User: The target is an ABC transporter ATP-binding protein from Shouchella: MKAIETVDLTKHYSTHIAVNQLNLSIKEGELFALLGLNGAGKTTVINMLTTVLSPTSGEATIHHVSIQTNPQQIKPLIGVSPQESAVAPNLTVKENILLLATIYGASNKEATKQCNQILLQLDLQKERTKKAKHLSGGMMRRLSMGMALVTKPNVLFLDEPTAGVDVIARRELWNVINELKGSMTIVLTTHHMEEADALADRVGIMANGQLIKTGTPAELKKQKHTHSLEDAFVSFVQLEEGYE

The starting design is a 66-residue minibinder: MDEEEREERERREDQYEWAYQIFKVYGHYFTEEGKKRFLEIVEDLSGSSDPRLKRRYRYIKEILEE

Backbone model:
Amino acid sequence: MKAIETVDLTKHYSTHIAVNQLNLSIKEGELFALLGLNGAGKTTVINMLTTVLSPTSGEATIHHVSIQTNPQQIKPLIGVSPQESAVAPNLTVKENILLLATIYGASNKEATKQCNQILLQLDLQKERTKKAKHLSGGMMRRLSMGMALVTKPNVLFLDEPTAGVDVIARRELWNVINELKGSMTIVLTTHHMEEADALADRVGIMANGQLIKTGTPAELKKQKHTHSLEDAFVSFVQLEEGYE
Amino acid sequence: MDEEEREERERREDQYEWAYQIFKVYGHYFTEEGKKRFLEIVEDLSGSSDPRLKRRYRYIKEILEE
Repeated sequence: MKAIETVDLTKHYSTHIAVNQLNLSIKEGELFALLGLNGAGKTTVINMLTTVLSPTSGEATIHHVSIQTNPQQIKPLIGVSPQESAVAPNLTVKENILLLATIYGASNKEATKQCNQILLQLDLQKERTKKAKHLSGGMMRRLSMGMALVTKPNVLFLDEPTAGVDVIARRELWNVINELKGSMTIVLTTHHMEEADALADRVGIMANGQLIKTGTPAELKKQKHTHSLEDAFVSFVQLEEGYE
Repeated sequence: MDEEEREERERREDQYEWAYQIFKVYGHYFTEEGKKRFLEIVEDLSGSSDPRLKRRYRYIKEILEE
């Protein structure tokens, strides 16, 4: 069953095409990684799917709801963890989650139940009374991810979820993301090949606004006869440019 | 004003700053119900007699109602 489908999804600005006729299908419960260098069109794709940007042409659906004709119906289906975390530094971890749950209409009892579940999913139970400003950068990213879960989304979007964190914090975030796999559909963007290799069920390689290739990390490596996803990525992108 | 009252006032100011930051990052994703509830929370915070909190409430309300 498809959680996300795009048909010739396109976004262009007056002088260039940011995303060109993208065709993508993502299954329910799948972790799909959009992999590409900065400027490849990853953020533009996410912004269209999350209704921040209107497509120039083409169509996309999330759980069979059109992003163009029914954008307000998309919002309760999704959670978004943006690259820049936005947490209340002077509120505790628990208070950040509870306040956002209240914004979305949860009763006090419902908000407490959601908060406890989210803290468990993020491995933040021990930090629940700690002010967010005292969290490590990695814990801050986990809290930001938890705030995206407050709407109980069918699809979670993670925009560069480990950018700017150290290797230990990245591994901790990967563990948390792996725990979420299977319980919801996850779309993440990354330019880190190891991240896509470690996390993704399937990867979509993007370059110059186009989806070059999709497949499992193993399939992509096998097709290019490489040991690493990085080498496969370079091979796919160099072929797209048509030079030797 | 005693220390407890000063600390509570500073906490309410921090909550207003937080509400604005949450709105900037998450406001696009609010449902219409979420926008209404967010305004109710911000209005409740502005129920203080503090003119600074009332001005910040009006600013947030103007942004949300554009």

What is the site like?

Reply: The target offers hydrophobic side chains on a helix, including L99, L100, I103 and Y104, beside a loop running through P82, E84, S85, A86 and L91. Target T50 to V52, K75 and P76 also border the site. All structures and binding effects here are computed, not measured. The starting design has no reliable predicted placement on the target.

User: Binder E32 and F38, in helix 2, have no defined contacts, then. Does E32K/F38M reduce affinity for the target?

Reply: No, predicted affinity seems steady. Binder K32 finds no lasting partner and M38 only grazes target I103, apparently too little to matter. The starting design remains the current lead.

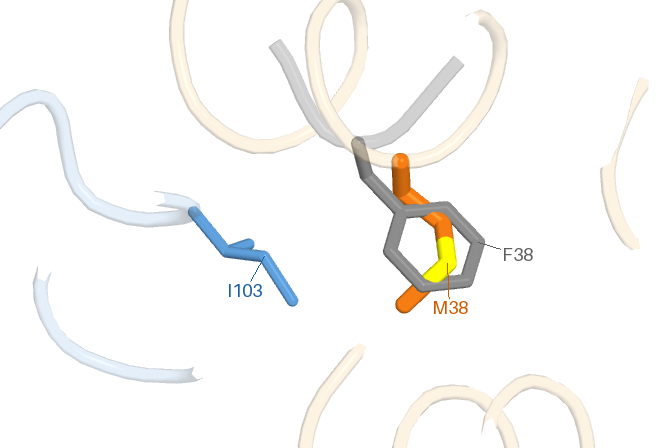
F38M beside target I103, with the old side chain gray, the new one orange and the target blue. Each close-up shows one of several predicted models, with close polar atoms joined by dashes; the text follows the consensus of the predictions, so the two can differ.

User: Binder R11 and Y29, in helix 1, also lack defined contacts. If the current lead acquires R11S/Y29F, which way does binding move?

Reply: Probably nowhere; the prediction stays flat. Removing a charge and a hydroxyl leaves the binder without a settled position, and neither substitution is kept.

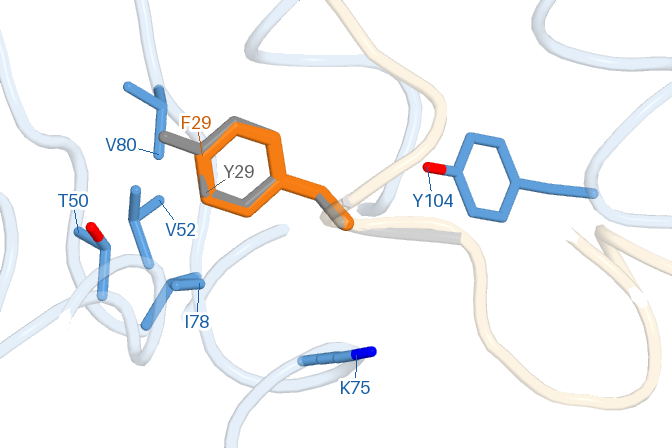
Y29F with target T50, V52, V80 and Y104.

User: Suppose Y29F is paired with a smaller residue at binder I22, also in the unplaced helix 1. Does I22V/Y29F make a poorer binder?

Reply: No, it is predicted to be about as good as before. There is still no reliable interface to interpret, and the current lead stands.

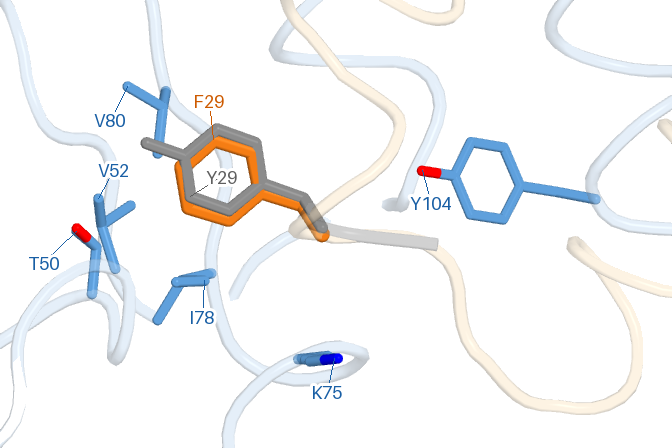
Y29F among target V52, K75, I78 and V80.

User: Binder W18 is a bulky helix 1 residue with no assignable partner. Is W18A likely to make the binder stickier?

Reply: Yes, it is predicted to be stickier, and this candidate becomes the current lead. The binder now takes a defined position, with A18 against target L91. Tryptophan may be too large here, whereas alanine's methyl group lets the helix approach.

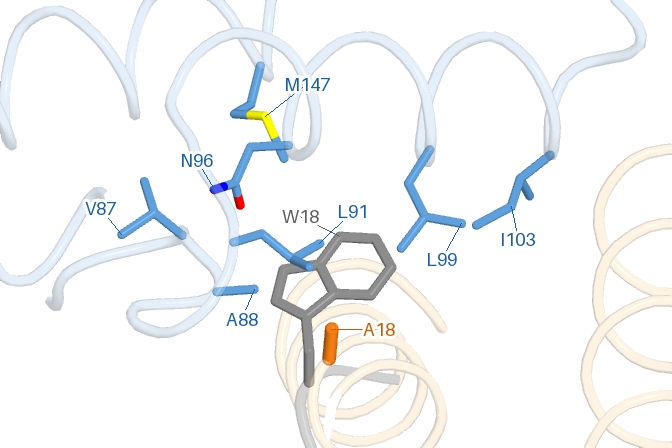
W18A with target V87, A88, L91 and L99.

User: In that lead, binder D14 on helix 1 just brushes target N90. Is binding gained or reduced with D14N?

Reply: Neither; predicted binding is unchanged, so D14 stays. Binder N14 has no persistent contact, and binder Q21 leaves target P89. The charge at position 14 seems to contribute little.

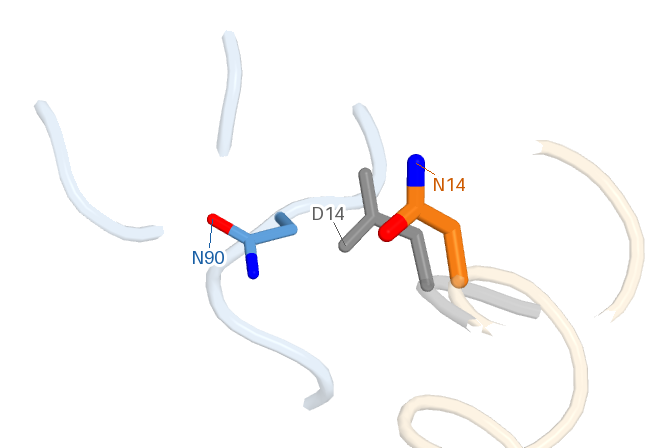
D14N beside target N90.

User: In the binder's loop, F30 rests against target I103 and Y104, and T31 against target P76. Does F30N/T31L reduce affinity?

Reply: Yes, predicted affinity decreases, and the candidate loses its defined placement. Polar asparagine is probably a poor replacement for a ring covering hydrophobic surface, although T31L could share the blame.

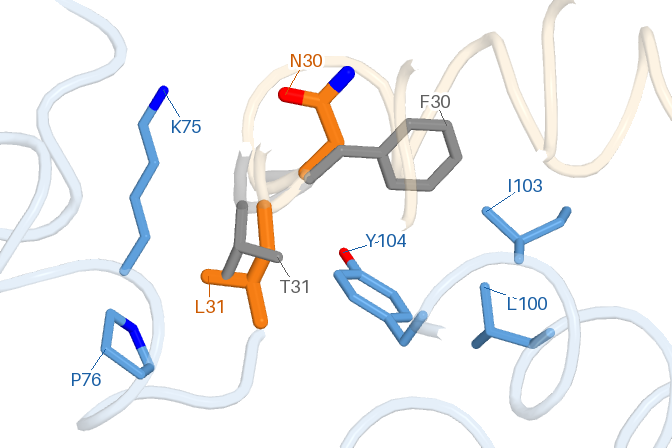
F30N/T31L with target P76, I103 and Y104.

User: Binder A18 sits against target L91, and binder T31 against target P76. Which way would binding move with A18L/T31A?

Reply: Downward, the prediction says, with no dependable binding position left. Leucine may bring back the crowding suspected for tryptophan at 18, but its effect cannot be separated from that of T31A.

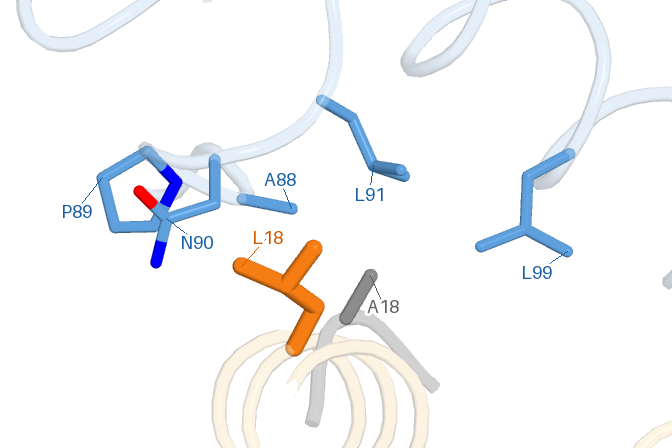
A18L with target A88, P89, L91 and L99.

User: Binder A19 in helix 1 grazes target L99, while binder F30 covers target I103 and Y104. Suppose A19L/F30T is present. Is this a poorer binder?

Reply: Yes, a poorer one is predicted, again without a settled placement. Threonine may be too small and polar to replace the ring, and added bulk at 19 may also hurt. The current lead still carries only W18A.

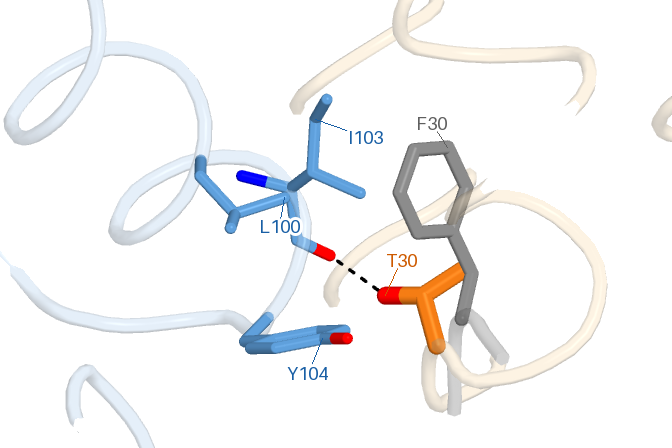
F30T with target L100, I103 and Y104.

User: Binder G34, in helix 2, lightly touches target I103, on the patch that binder F30 covers. Is F30L/G34H likely to make the binder stickier?

Reply: No, binding is expected to be unchanged, and the pair is set aside. Binder L30 still covers target I103 and Y104 and makes a backbone hydrogen bond to target K75. Binder H34 lies against target Y104 and hydrogen-bonds to its backbone. Losses may offset these gains: binder Q21 leaves target P89, and binder Y26 loses its hydrogen bond to target A86.

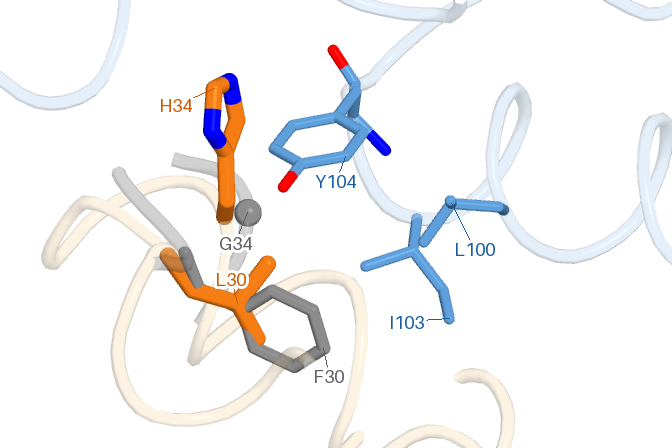
F30L/G34H with target L100, I103 and Y104.

User: Binder Y26, in helix 1, bonds to the backbone of target A86 and contacts target A86, L100 and M147. Binder F30 sits on target I103 and Y104. Is binding gained or reduced with Y26D/F30I?

Reply: Greatly reduced, by prediction, and no reliable placement survives. Burying a charged aspartate among hydrophobic side chains is a likely cause, though branched isoleucine might also fit badly at 30.

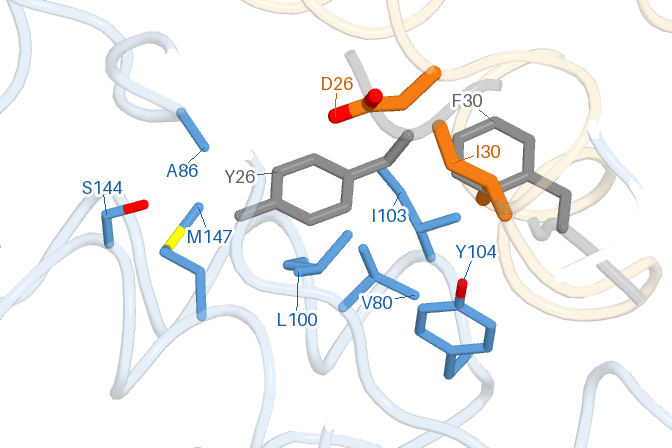
Y26D/F30I laid onto the earlier design's pose, with target A86, L100, I103, Y104 and M147.

User: Binder H28, in helix 1, hydrogen-bonds to the side chain and backbone of target T51, leans on target T51 and V52, and makes a backbone hydrogen bond to target K75. Does H28N reduce affinity?

Reply: No, modelled affinity seems steady, and H28 stays. Binder N28 keeps only the bond to target K75, while binder E32 gains packing and a hydrogen bond with target Q72. Either that compensates, or the histidine's contacts are worth less than they appear.

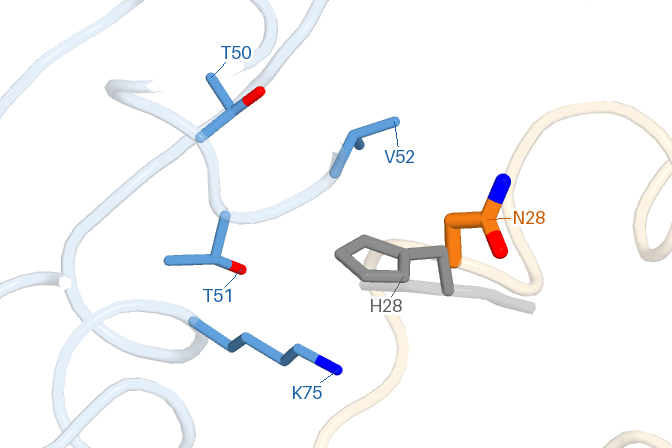
H28N with target T50, T51, V52 and K75.

User: Binder T31 meets target P76, and binder I41 in helix 2 meets target I103. If the current lead acquires T31I/I41L, where does binding go?

Reply: Probably nowhere; it is computed to stay flat, so neither is kept. Binder I31 still meets target P76, suggesting that this contact needs no hydroxyl, and binder L41 skims target L99. Binder R37 gains contact with target G105, while binder Y26 loses its bond to target A86.

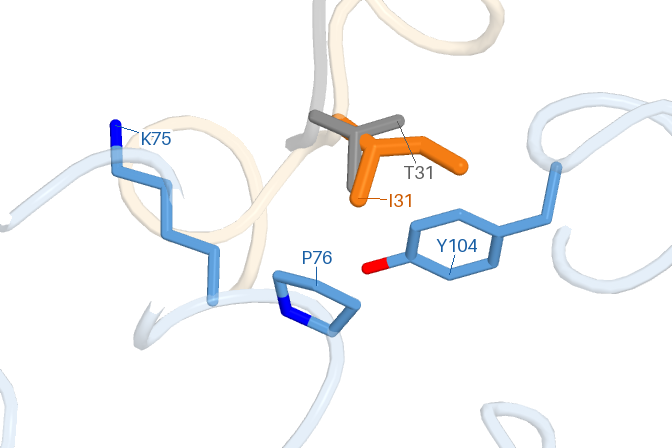
T31I with target K75, P76 and Y104.

User: Binder Q15, in helix 1, has no steady partner, while Y26 has its hydrogen bond and its packing with target A86, L100 and M147. Suppose Q15L/Y26L is present. Does the binder become poorer?

Reply: No, it is predicted to be far better, and becomes the current lead. Binder L15 reaches target L91, and binder L26 nestles against target P82, A86 and L100. Binder R11 gains a salt bridge with target E95, and binder Q21 trades target P89 for packing on A86 and a hydrogen bond to the S85 backbone. Plausibly one leucine adds hydrophobic contact while the other seats the helix better than tyrosine, but neither is tested alone.

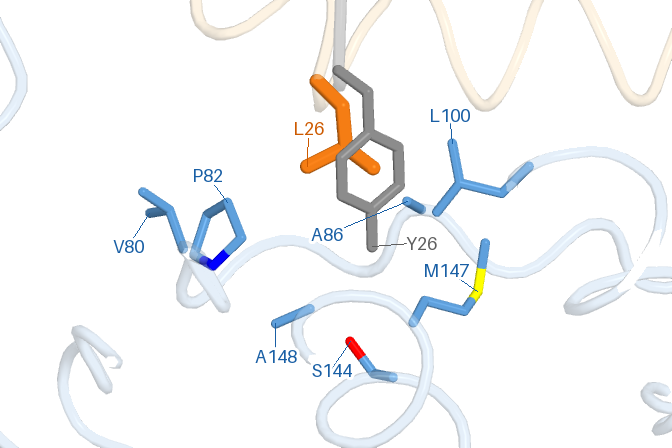
Y26L with target P82, A86, L100 and M147.

User: Binder D14 now brushes target N90 and L91, and binder E32 rests on target Q72. Is D14N/E32P likely to make it stickier?

Reply: No, predicted binding is unchanged, as is the current lead. Binder N14 keeps the same light contacts, and P32 just reaches target Q72. The salt bridge from binder R11 to target E95 disappears, which suggests it is not essential.

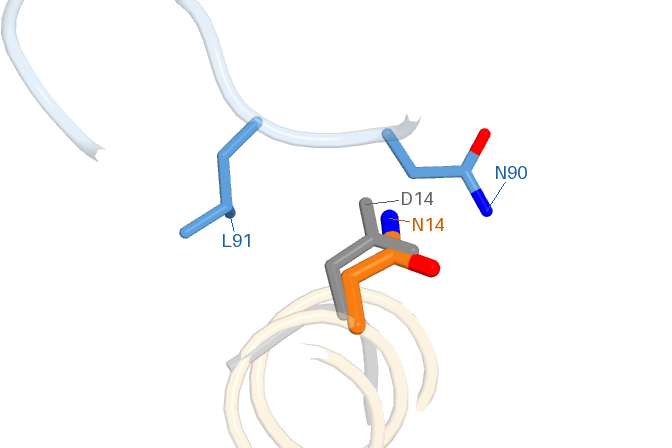
D14N with target N90 and L91.

User: Binder A19 skims target L99, and binder L26 contacts target P82, A86 and L100. Is binding gained or reduced with A19L/L26V?

Reply: Reduced, according to the prediction. Binder L19 packs against target L99, but V26 no longer reaches target L100. Binder R11 loses target E95, and binder Q21 loses target S85 and A86. Valine may be too short, or leucine at 19 may push the helix out of position.

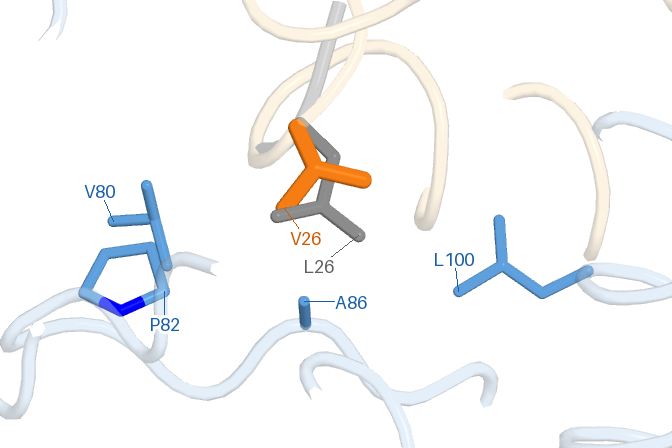
L26V with target V80, P82, A86 and L100.

User: Binder Y29 lies against target T50, V52 and V80, and binder F38 against target I103. Does Y29S/F38I reduce affinity?

Reply: Yes, predicted affinity falls sharply. Binder I38 still contacts target I103, but S29 leaves the ring's patch and only grazes target K75 and Y104. Binder R11, L15 and Q21 also lose their links to target E95, L91 and S85, respectively. The missing ring at 29 is the likelier cause, though F38I may contribute.

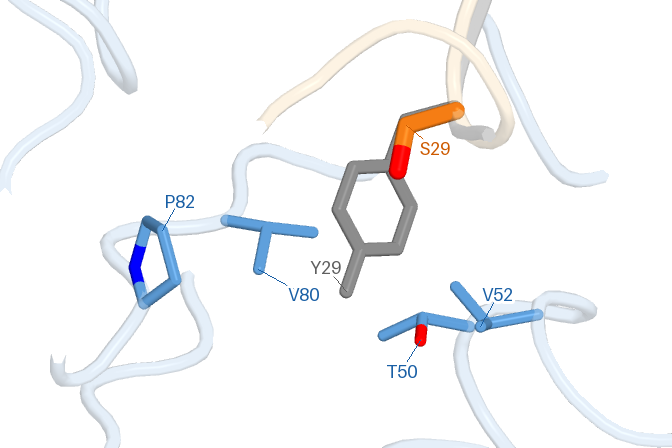
Y29S with target T50, V52, V80 and P82.

User: Binder D14 is in light contact with target N90 and L91, and binder F38 covers target I103. Which way would binding move with D14S/F38Q?

Reply: Downward, by prediction, so the current lead holds. Binder S14 has no steady partner, and Q38 hardly reaches target I103. Binder Q21 loses its bond to target S85 and meets target A88 and P89, while binder R11 and L15 lose target E95 and L91. Since D14N is tolerated, lost hydrophobic packing at 38 seems the better explanation, though serine at 14 is not tested alone.

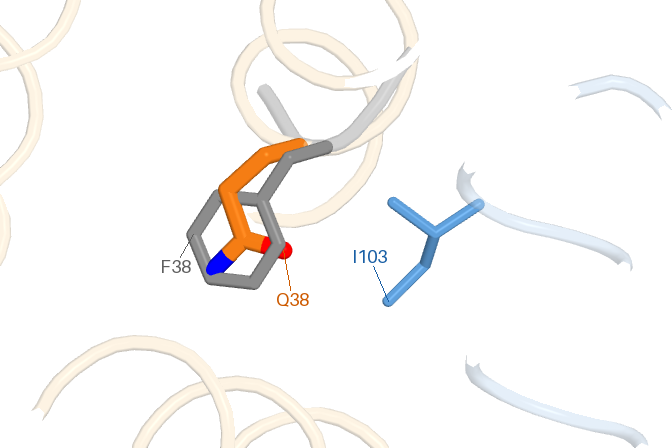
F38Q beside target I103.

User: Binder Q21, in helix 1, bonds to the backbone of target S85 and rests on target A86. Binder G34 grazes target I103. Suppose Q21R/G34H is present. Is this a poorer binder?

Reply: No, a better one is predicted, and it becomes the current lead. Binder R21 keeps those contacts and adds a hydrogen bond to the backbone of target V87. Binder H34 settles against target Y104 and binder D14 against target N90, while binder T31 loses contact with target K75. Arginine's long side chain and several donors probably suit the loop's backbone carbonyls. G34H gives no net gain in its earlier pairing, which hints at Q21R without isolating it.

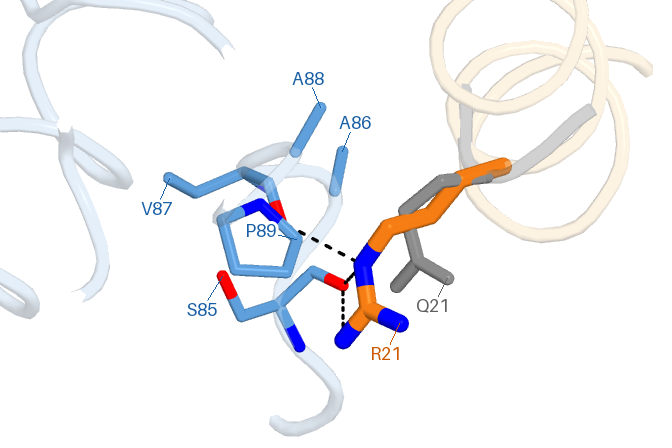
Q21R with target S85, A86, V87, A88 and P89.

User: Which design is best overall?

Reply: The one carrying Q15L/W18A/Q21R/Y26L/G34H. It has a confidently modelled interface and is predicted to bind far better than the start.

Its sequence is: MDEEEREERERREDLYEAAYRIFKVLGHYFTEEHKKRFLEIVEDLSGSSDPRLKRRYRYIKEILEE

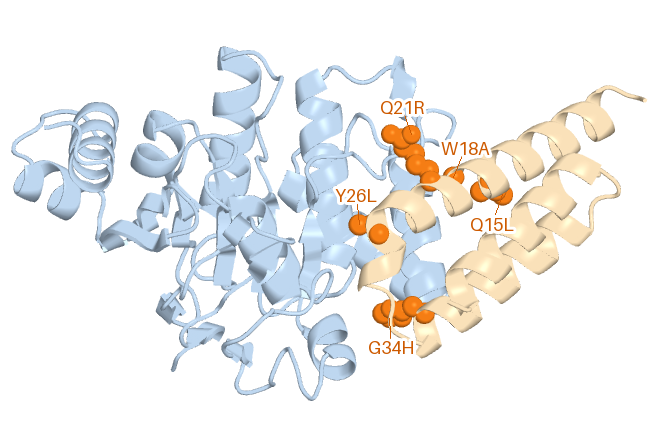
The final complex, with the target pale blue, the binder pale orange and the side chains that differ from the start as orange spheres.

User: What does this target want from a binder?

Reply: The predictions favor a hydrophobic face on helix 1 with carefully sized side chains. Binder position 18 does best small, the only gain traced to a single substitution, and joins L15 against target L91. Leucine suits 26, against target P82, A86 and L100, and a ring appears to suit 29, over target T50, V52 and V80. Binder I22 and V25 complete that face.

Around target I103 and Y104, they favor large hydrophobic residues at binder 30 and 38, flanked by H34, R37 and I41. Polar contacts line the edge, notably a long donor such as binder R21 reaching the backbone of target S85 and V87. Binder R11 and K24 pair with target E95 and E84, though the first bridge seems dispensable and the second is untested.

The predictions argue against bulk at binder 18, a charged or short residue at 26, serine at 29, and polar residues at 30 or 38, and leucine at 19 is suspect. Most of these warnings come from paired substitutions, so the blame on each position remains an inference.